Substitutions in a Minibinder for an Archaeal Holo-ACP Synthase

Target, an archaeal holo-ACP synthase: MKIKNKIGIGADIVRVNRFEIVKNDKKFLNKVFSKKEIEYCRNKANAAERFAAKFAGKEAVMKAFSAFNKKMNLSDVEIINKNKSPKVIIKNLKGFNINLSLSHERDYAVAFALITKE

Starting binder: GRSFDGHVGVSLVIDPEDEEELAEALEQAAYELAEREFAASGGDEETLEAIIRFAIEVAKAVLRLYRERRR

Modelled complex:
């Protein structure tokens, strides 16, 4: 008997220049991003690209979770970089495998999320 | 502050050993994202083609990650 999985897919694209303006807006940044995320992005020469990538990643994850009828805010999704693939942390969420890829260029950032139940 | 409405949240039910449907869904999502960003920003055909390639590479990357974790 074959076993089937439910898979949630989410994707997003974000213009980098949106974040050239808001990267200095503390109220906006603290509303959307964690302290760790802000410190990571600000320590990079291309801060706007990094913020755009994390924003796209948060949106992609949120969209993928809609397949499982789970609603969340952008601030509920934390994306941590540890020199490899990004890691997704969502407080009080268990039982899901979250796959996320993101990339950025000068003009835009793209993210894809692929989520399964454990 | 809203993201652009790159509108891809889909749900699939597939056999884990038959991933062709998943790959097709990811590729379709990449085209939709690229076309929406191109429409919002404008440009020429070379710009659209570049956005498509970029989105497809990120889609392929998430598929590779999924496959690696299942093996």
């Amino acid at each position: 008997m074959k076993i089937k999985n439910k898979i949630g897919i989410g994707a997003d694209i974000v213009r980098v220049n949106r974040f050239e303006i808001v990267k200095n807006d503390k109220k906006f940044l603290n509303k959307v991003f964690s302290k760790k995320e802000i410190e990571y992005c600000r320590n990079k020469a291309n801060a706007a690209e990094r913020f755009a990538a994390k924003f796209a990643g948060k949106e992609a994850v949120m969209k993928a979770f809609s397949a499982f009828n789970k609603k969340m805010n952008l601030s509920d999704v934390e994306i941590i970089n540890k020199n490899k693939s990004p890691k997704v942390i969502i407080k009080n969420l268990k039982g899901f495998n979250i796959n996320l890829s993101l990339s950025h260029e000068r003009d835009y950032a793209v993210a894809f999320a692929l989520i399964t139940k454990e | 502050g809203r993201s652009f409405d790159g509108h891809v949240g889909v749900s699939l039910v597939i056999d884990p050993e038959d991933e062709e449907e998943l790959a097709e869904a990811l590729e379709q999502a990449a085209y939709e994202l690229a076309e929406r960003e191109f429409a919002a920003s404008g440009g020429d055909e070379e710009t659209l083609e570049a956005i498509i390639r970029f989105a497809i590479e990120v889609a392929k990357a998430v598929l590779r990650l999924y496959r690696e974790r299942r093996r």

All structures, and every gain, loss or lack of change described here, were computed rather than measured.

The first variant, L12A, F54M and L65F, ranked far worse than the starting design. Binder Ala12 kept its backbone hydrogen bond to target Ile7 but lost leucine's packing against Ile9. Met54 retained target Glu105, Tyr108 and Val110 but not Ser103 or His104, and Phe65 lay against Ser101 instead of Asn99. Thinner packing may have contributed, and the starting design remained the incumbent.

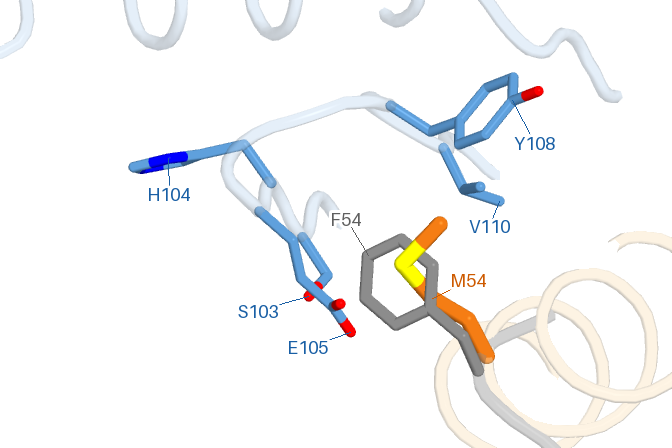
F54M beside target Ser103, His104, Glu105, Tyr108 and Val110, with the old side chain gray, the new one orange and target residues blue. Only one of the repeated predictions is pictured each time, with dashes for its possible hydrogen bonds; the text goes by what most predictions agree on, which may be fewer bonds.

L22Y, F54Y and L65T together were predicted to bind far worse, with no reliable placement on the target. In the incumbent, helical Leu22 rested on target Ile7, Ile9 and Leu114. This hydrocarbon patch may suit a bulky, hydroxyl-bearing ring poorly, although all three substitutions added polar groups.

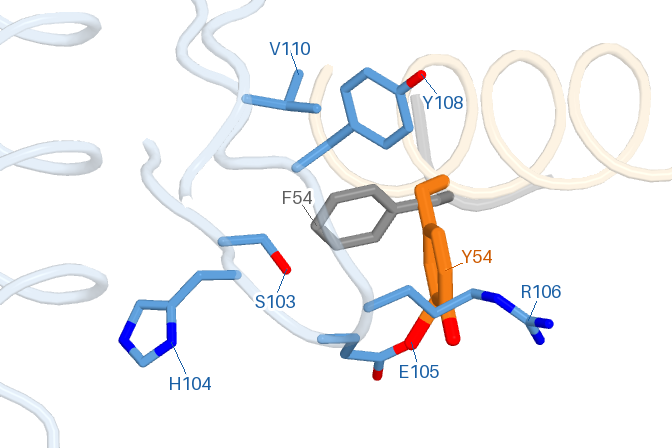
F54Y near target Ser103, His104, Glu105, Arg106, Tyr108 and Val110.

Combining V10A with L33M also gave a far worse rank. Met33, in the binder's first helix, kept leucine's partners, target Ala11, Asp12, Ile13 and Phe112. In the binder's strand, however, Ala10 lost valine's packing and backbone hydrogen bond with target Ile9, and Ile14 lost its bond to target Asn5. Alanine favors strands less than valine does, which may have loosened the pairing.

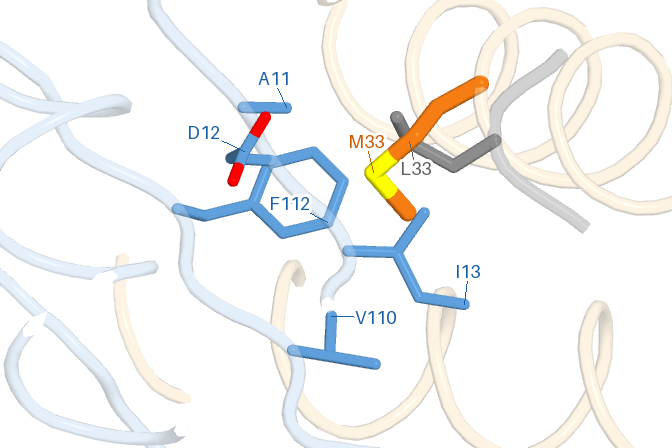
L33M with target Ala11, Asp12, Ile13, Val110 and Phe112.

The variant carrying F54Y, A61I and Y66A ranked far worse, and its position was uncertain. All three sites lay in the binder's second helix. Shortening Tyr66 removed the ring that had met target Leu114, while isoleucine added bulk where Ala61 had only grazed Ser101. Either change, or the new hydroxyl at 54, could have disturbed the fit.

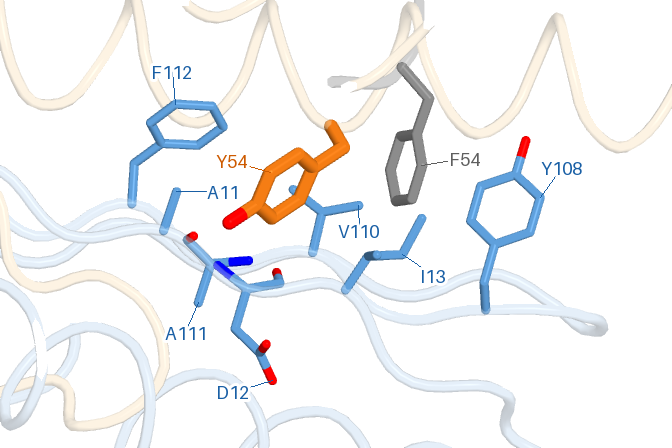
F54Y, with the variant laid onto the earlier pose, near target Ala11, Asp12, Ile13, Tyr108, Val110, Ala111 and Phe112.

Predicted binding was far worse with L22F, V62A and R69L, and no dependable complex emerged. Binder Val62 had nestled among target Asn99, Leu100, Ser101, Phe112 and Ala113, a space alanine would fill less fully. Arg69 had hydrogen-bonded to target Asn99 and the Ile98 backbone, which a leucine side chain cannot do.

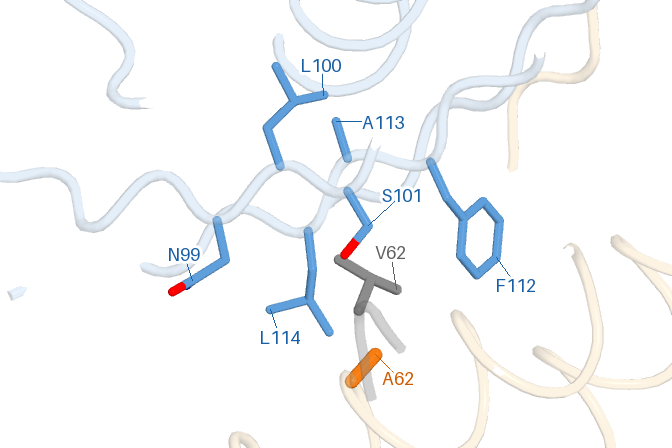
V62A among target Asn99, Leu100, Ser101, Phe112, Ala113 and Leu114.

D15T, P16H and L65V ranked far worse as a set, again without a settled binding mode. Threonine removed the charge with which binder Asp15 had paired with target Lys2. Histidine replaced a proline that hardly met the target but may have stiffened the binder's loop, and valine shortened the side chain facing target Asn99. Their effects could not be separated.

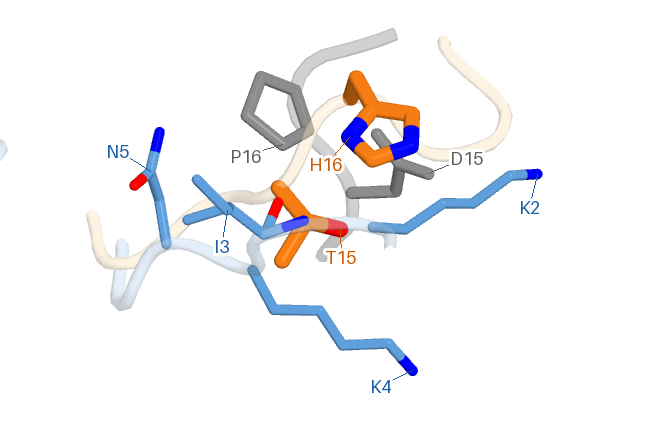
D15T and P16H, with the variant laid onto the earlier pose, near target Lys2, Ile3, Lys4 and Asn5.

With G9E and P16E, the binder was predicted to bind far worse and could not be placed reliably. Neither original residue had made much contact, so lost packing offered little explanation. Gly9 lay in the binder's strand near target Ile9, Gly10 and Lys63, where there may have been little room for glutamate.

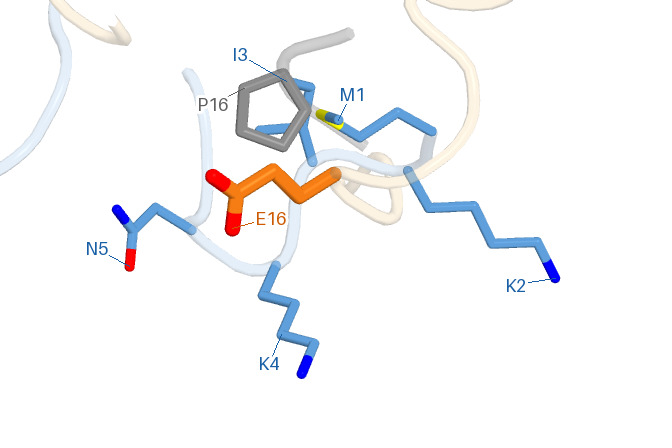
P16E beside target Met1, Lys2, Ile3, Lys4 and Asn5.

A far worse rank followed L12W, L33W and Y66I, whose complex was likewise poorly defined. Binder Leu12 had packed against target Ile9, and Leu33 against Ala11, Asp12, Ile13 and Phe112. Tryptophan's rigid double ring may have crowded these sites, while isoleucine offered less reach than Tyr66 toward target Leu114.

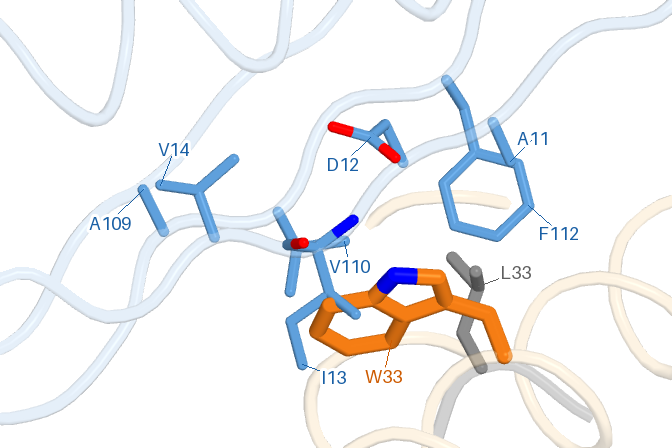
L33W, with the variant laid onto the earlier pose, near target Ala11, Asp12, Ile13, Val14, Ala109, Val110 and Phe112.

The pair I14L and S41T ranked far worse. Binder Thr41 packed against target Arg15, which serine had only brushed. But the binder shifted, Leu14 lost isoleucine's hold on target Asn5 and Ile7, and binder Val10 and Leu12 lost their backbone bonds to Ile9 and Ile7. Losing a strand-favoring, beta-branched residue at 14 was a plausible cause.

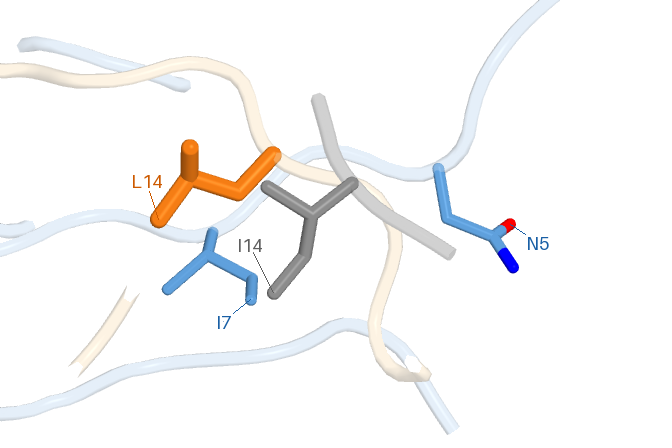
I14L beside target Asn5 and Ile7.

A30V, V58I and A61S were jointly predicted to bind far worse. Locally they looked productive: Val30 packed against target Phe112, Ile58 exchanged Ala111 for Ser103, and Ser61 hydrogen-bonded to Ser101. Yet binder Val10 and Leu12 again lost their backbone bonds, suggesting that larger side chains on the helices had come at the strand's expense.

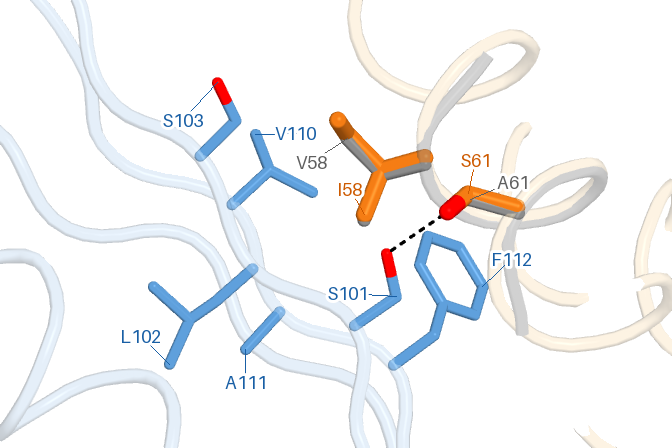
V58I and A61S with target Ser101, Leu102, Ser103, Val110, Ala111 and Phe112.

The variant with S3A and A59L ranked far worse and yielded no trustworthy arrangement. Binder Ser3 had no persistent target contact, whereas Ala59 sat directly against target Phe112. Crowding of that ring by leucine was the likelier explanation.

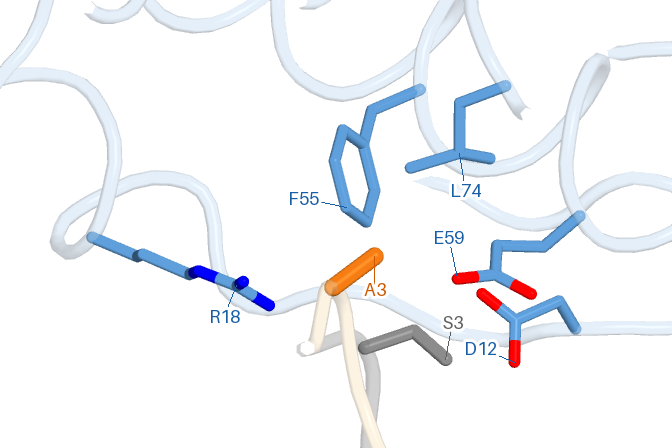
S3A, with the variant laid onto the earlier pose, near target Asp12, Arg18, Phe55, Glu59 and Leu74.

For A30L, A40W and R69T, predicted binding was far worse and the binder's location unclear. Leucine enlarged a residue close to target Phe112, and tryptophan occupied a site without lasting target contact. Threonine was probably too short to reproduce the bonds from binder Arg69 to target Ile98 and Asn99.

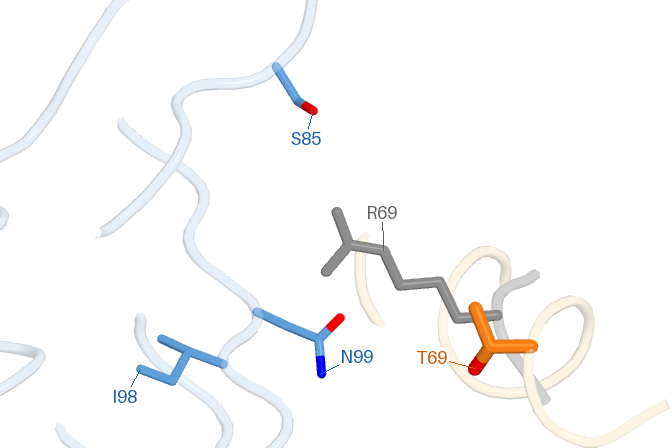
R69T, with the variant laid onto the earlier pose, near target Ser85, Ile98 and Asn99.

V58L with A59Y ranked far worse, also without a convincing complex. Binder Val58 had fitted against target Ser101, Val110, Ala111 and Phe112, with Ala59 against the same phenylalanine. Enlarging both may have held the helix away from the target's sheet.

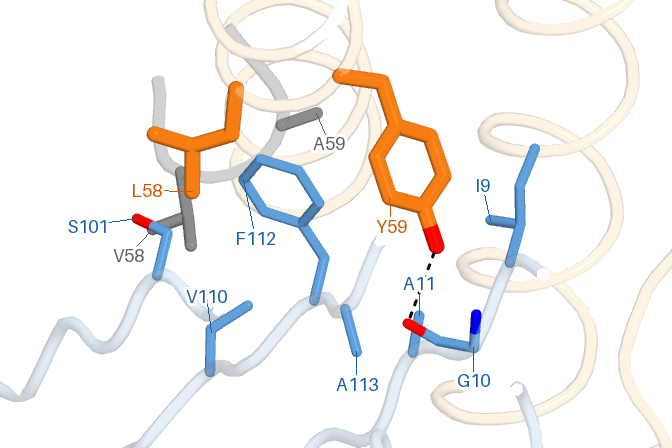
V58L and A59Y near target Ile9, Gly10, Ala11, Ser101, Val110, Phe112 and Ala113.

D15V and S41T together ranked better, and this variant became the incumbent. Binder Val15 gave up aspartate's salt bridge to target Lys2 and packed against Lys4 and Lys6, while Thr41 met Arg15. The binder's strand changed register: Val10 now paired with target Ala11 instead of Ile9, and Ile14 with Ile7 instead of Asn5. Binder Ser11 also gained a bond to the target's Lys63 backbone. Because S41T had earlier appeared in a far worse variant, strand-favoring Val15 may have promoted the new alignment, but neither substitution was tested alone.

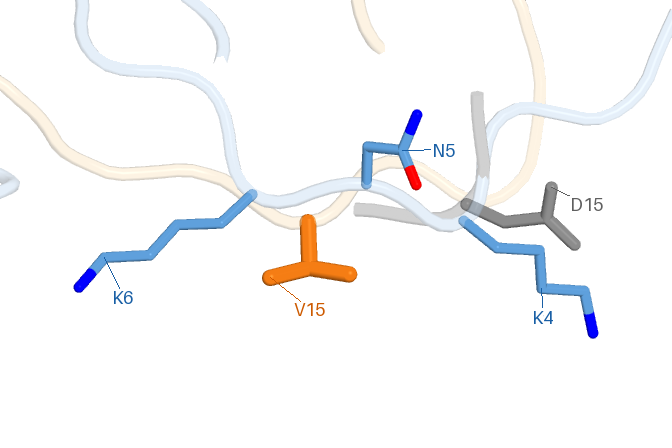
D15V, with the old binder laid onto the new pose, beside target Lys4, Asn5 and Lys6.

Adding G1N, I14V and F54M gave a variant predicted to bind better still, and it became the incumbent. Asn1, like glycine, made no stable contact. Val14 preserved beta branching along with the backbone bond and packing to target Ile7, and Met54 kept phenylalanine's partners except Ala109. Elsewhere, binder Phe4 gained packing on target Val14, Gly6 paired with the Arg15 backbone, and His7 bonded to Asp12. This extended pairing may explain the gain, though no single substitution could be credited. F54M had also featured in a far worse variant, so its value alone remained unknown.

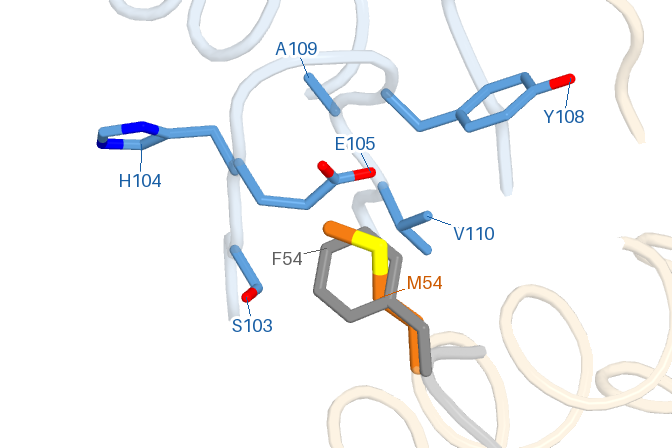
F54M with target Ser103, His104, Glu105, Tyr108, Ala109 and Val110.

V14A with E37A ranked far worse than this incumbent. Binder Ala14 lost both the backbone bond and the packing to target Ile7. Ala37 touched target Leu114 but lacked glutamate's salt bridge to Arg15, hydrogen bond to Tyr108 and packing on Ile13. Binder Phe4 and Asp5 also lost contact with target Arg18, suggesting disruption at both ends of the strand.

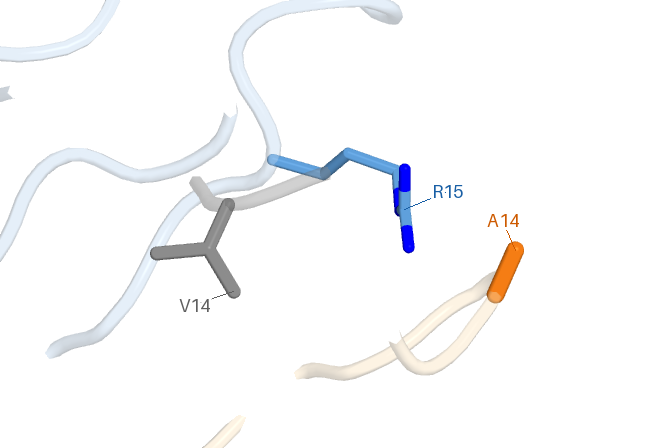
V14A, with the old binder laid onto the new pose, shown with target Arg15.

The best design therefore carried G1N, I14V, D15V, S41T and F54M. It ranked far better than the start, and its interface was predicted with confidence.

Final binder: NRSFDGHVGVSLVVVPEDEEELAEALEQAAYELAEREFAATGGDEETLEAIIRMAIEVAKAVLRLYRERRR

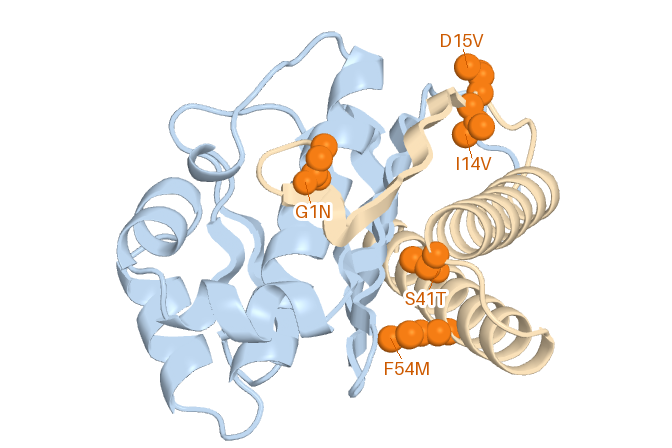
The whole final complex, with the target pale blue, the binder pale orange and side chains that differ from the start as orange spheres.

For this target, the predictions favored a binder strand paired with the target's strand from Ile7 to Arg15, through binder Gly6, Val8, Val10, Leu12 and Val14. Beta-branched hydrophobic residues suited positions 10, 14 and 15. Near the strand's beginning, aromatic Phe4 covered target Val14, Phe19, Phe28 and Phe55, while Asp5 and His7 supplied polar partners for Arg18 and Asp12.

On the helices, the favored designs kept leucines at 22, 26 and 33 against target Ile7, Ile9, Ile13, Phe112 and Leu114. They kept alanines at 29, 30 and 59 and valines at 58 and 62 around target Phe112, methionine or phenylalanine at 54 by Tyr108 and Val110, and Tyr66 by Leu114. Long charged side chains held the edges, with binder Glu37 reaching target Arg15 and Tyr108, and Arg69 reaching Ile98 and Asn99. The predictions argued against added bulk near target Phe112, alanine in the paired strand and shortening of those charged residues, although each lesson was inferred from substitutions made in combination.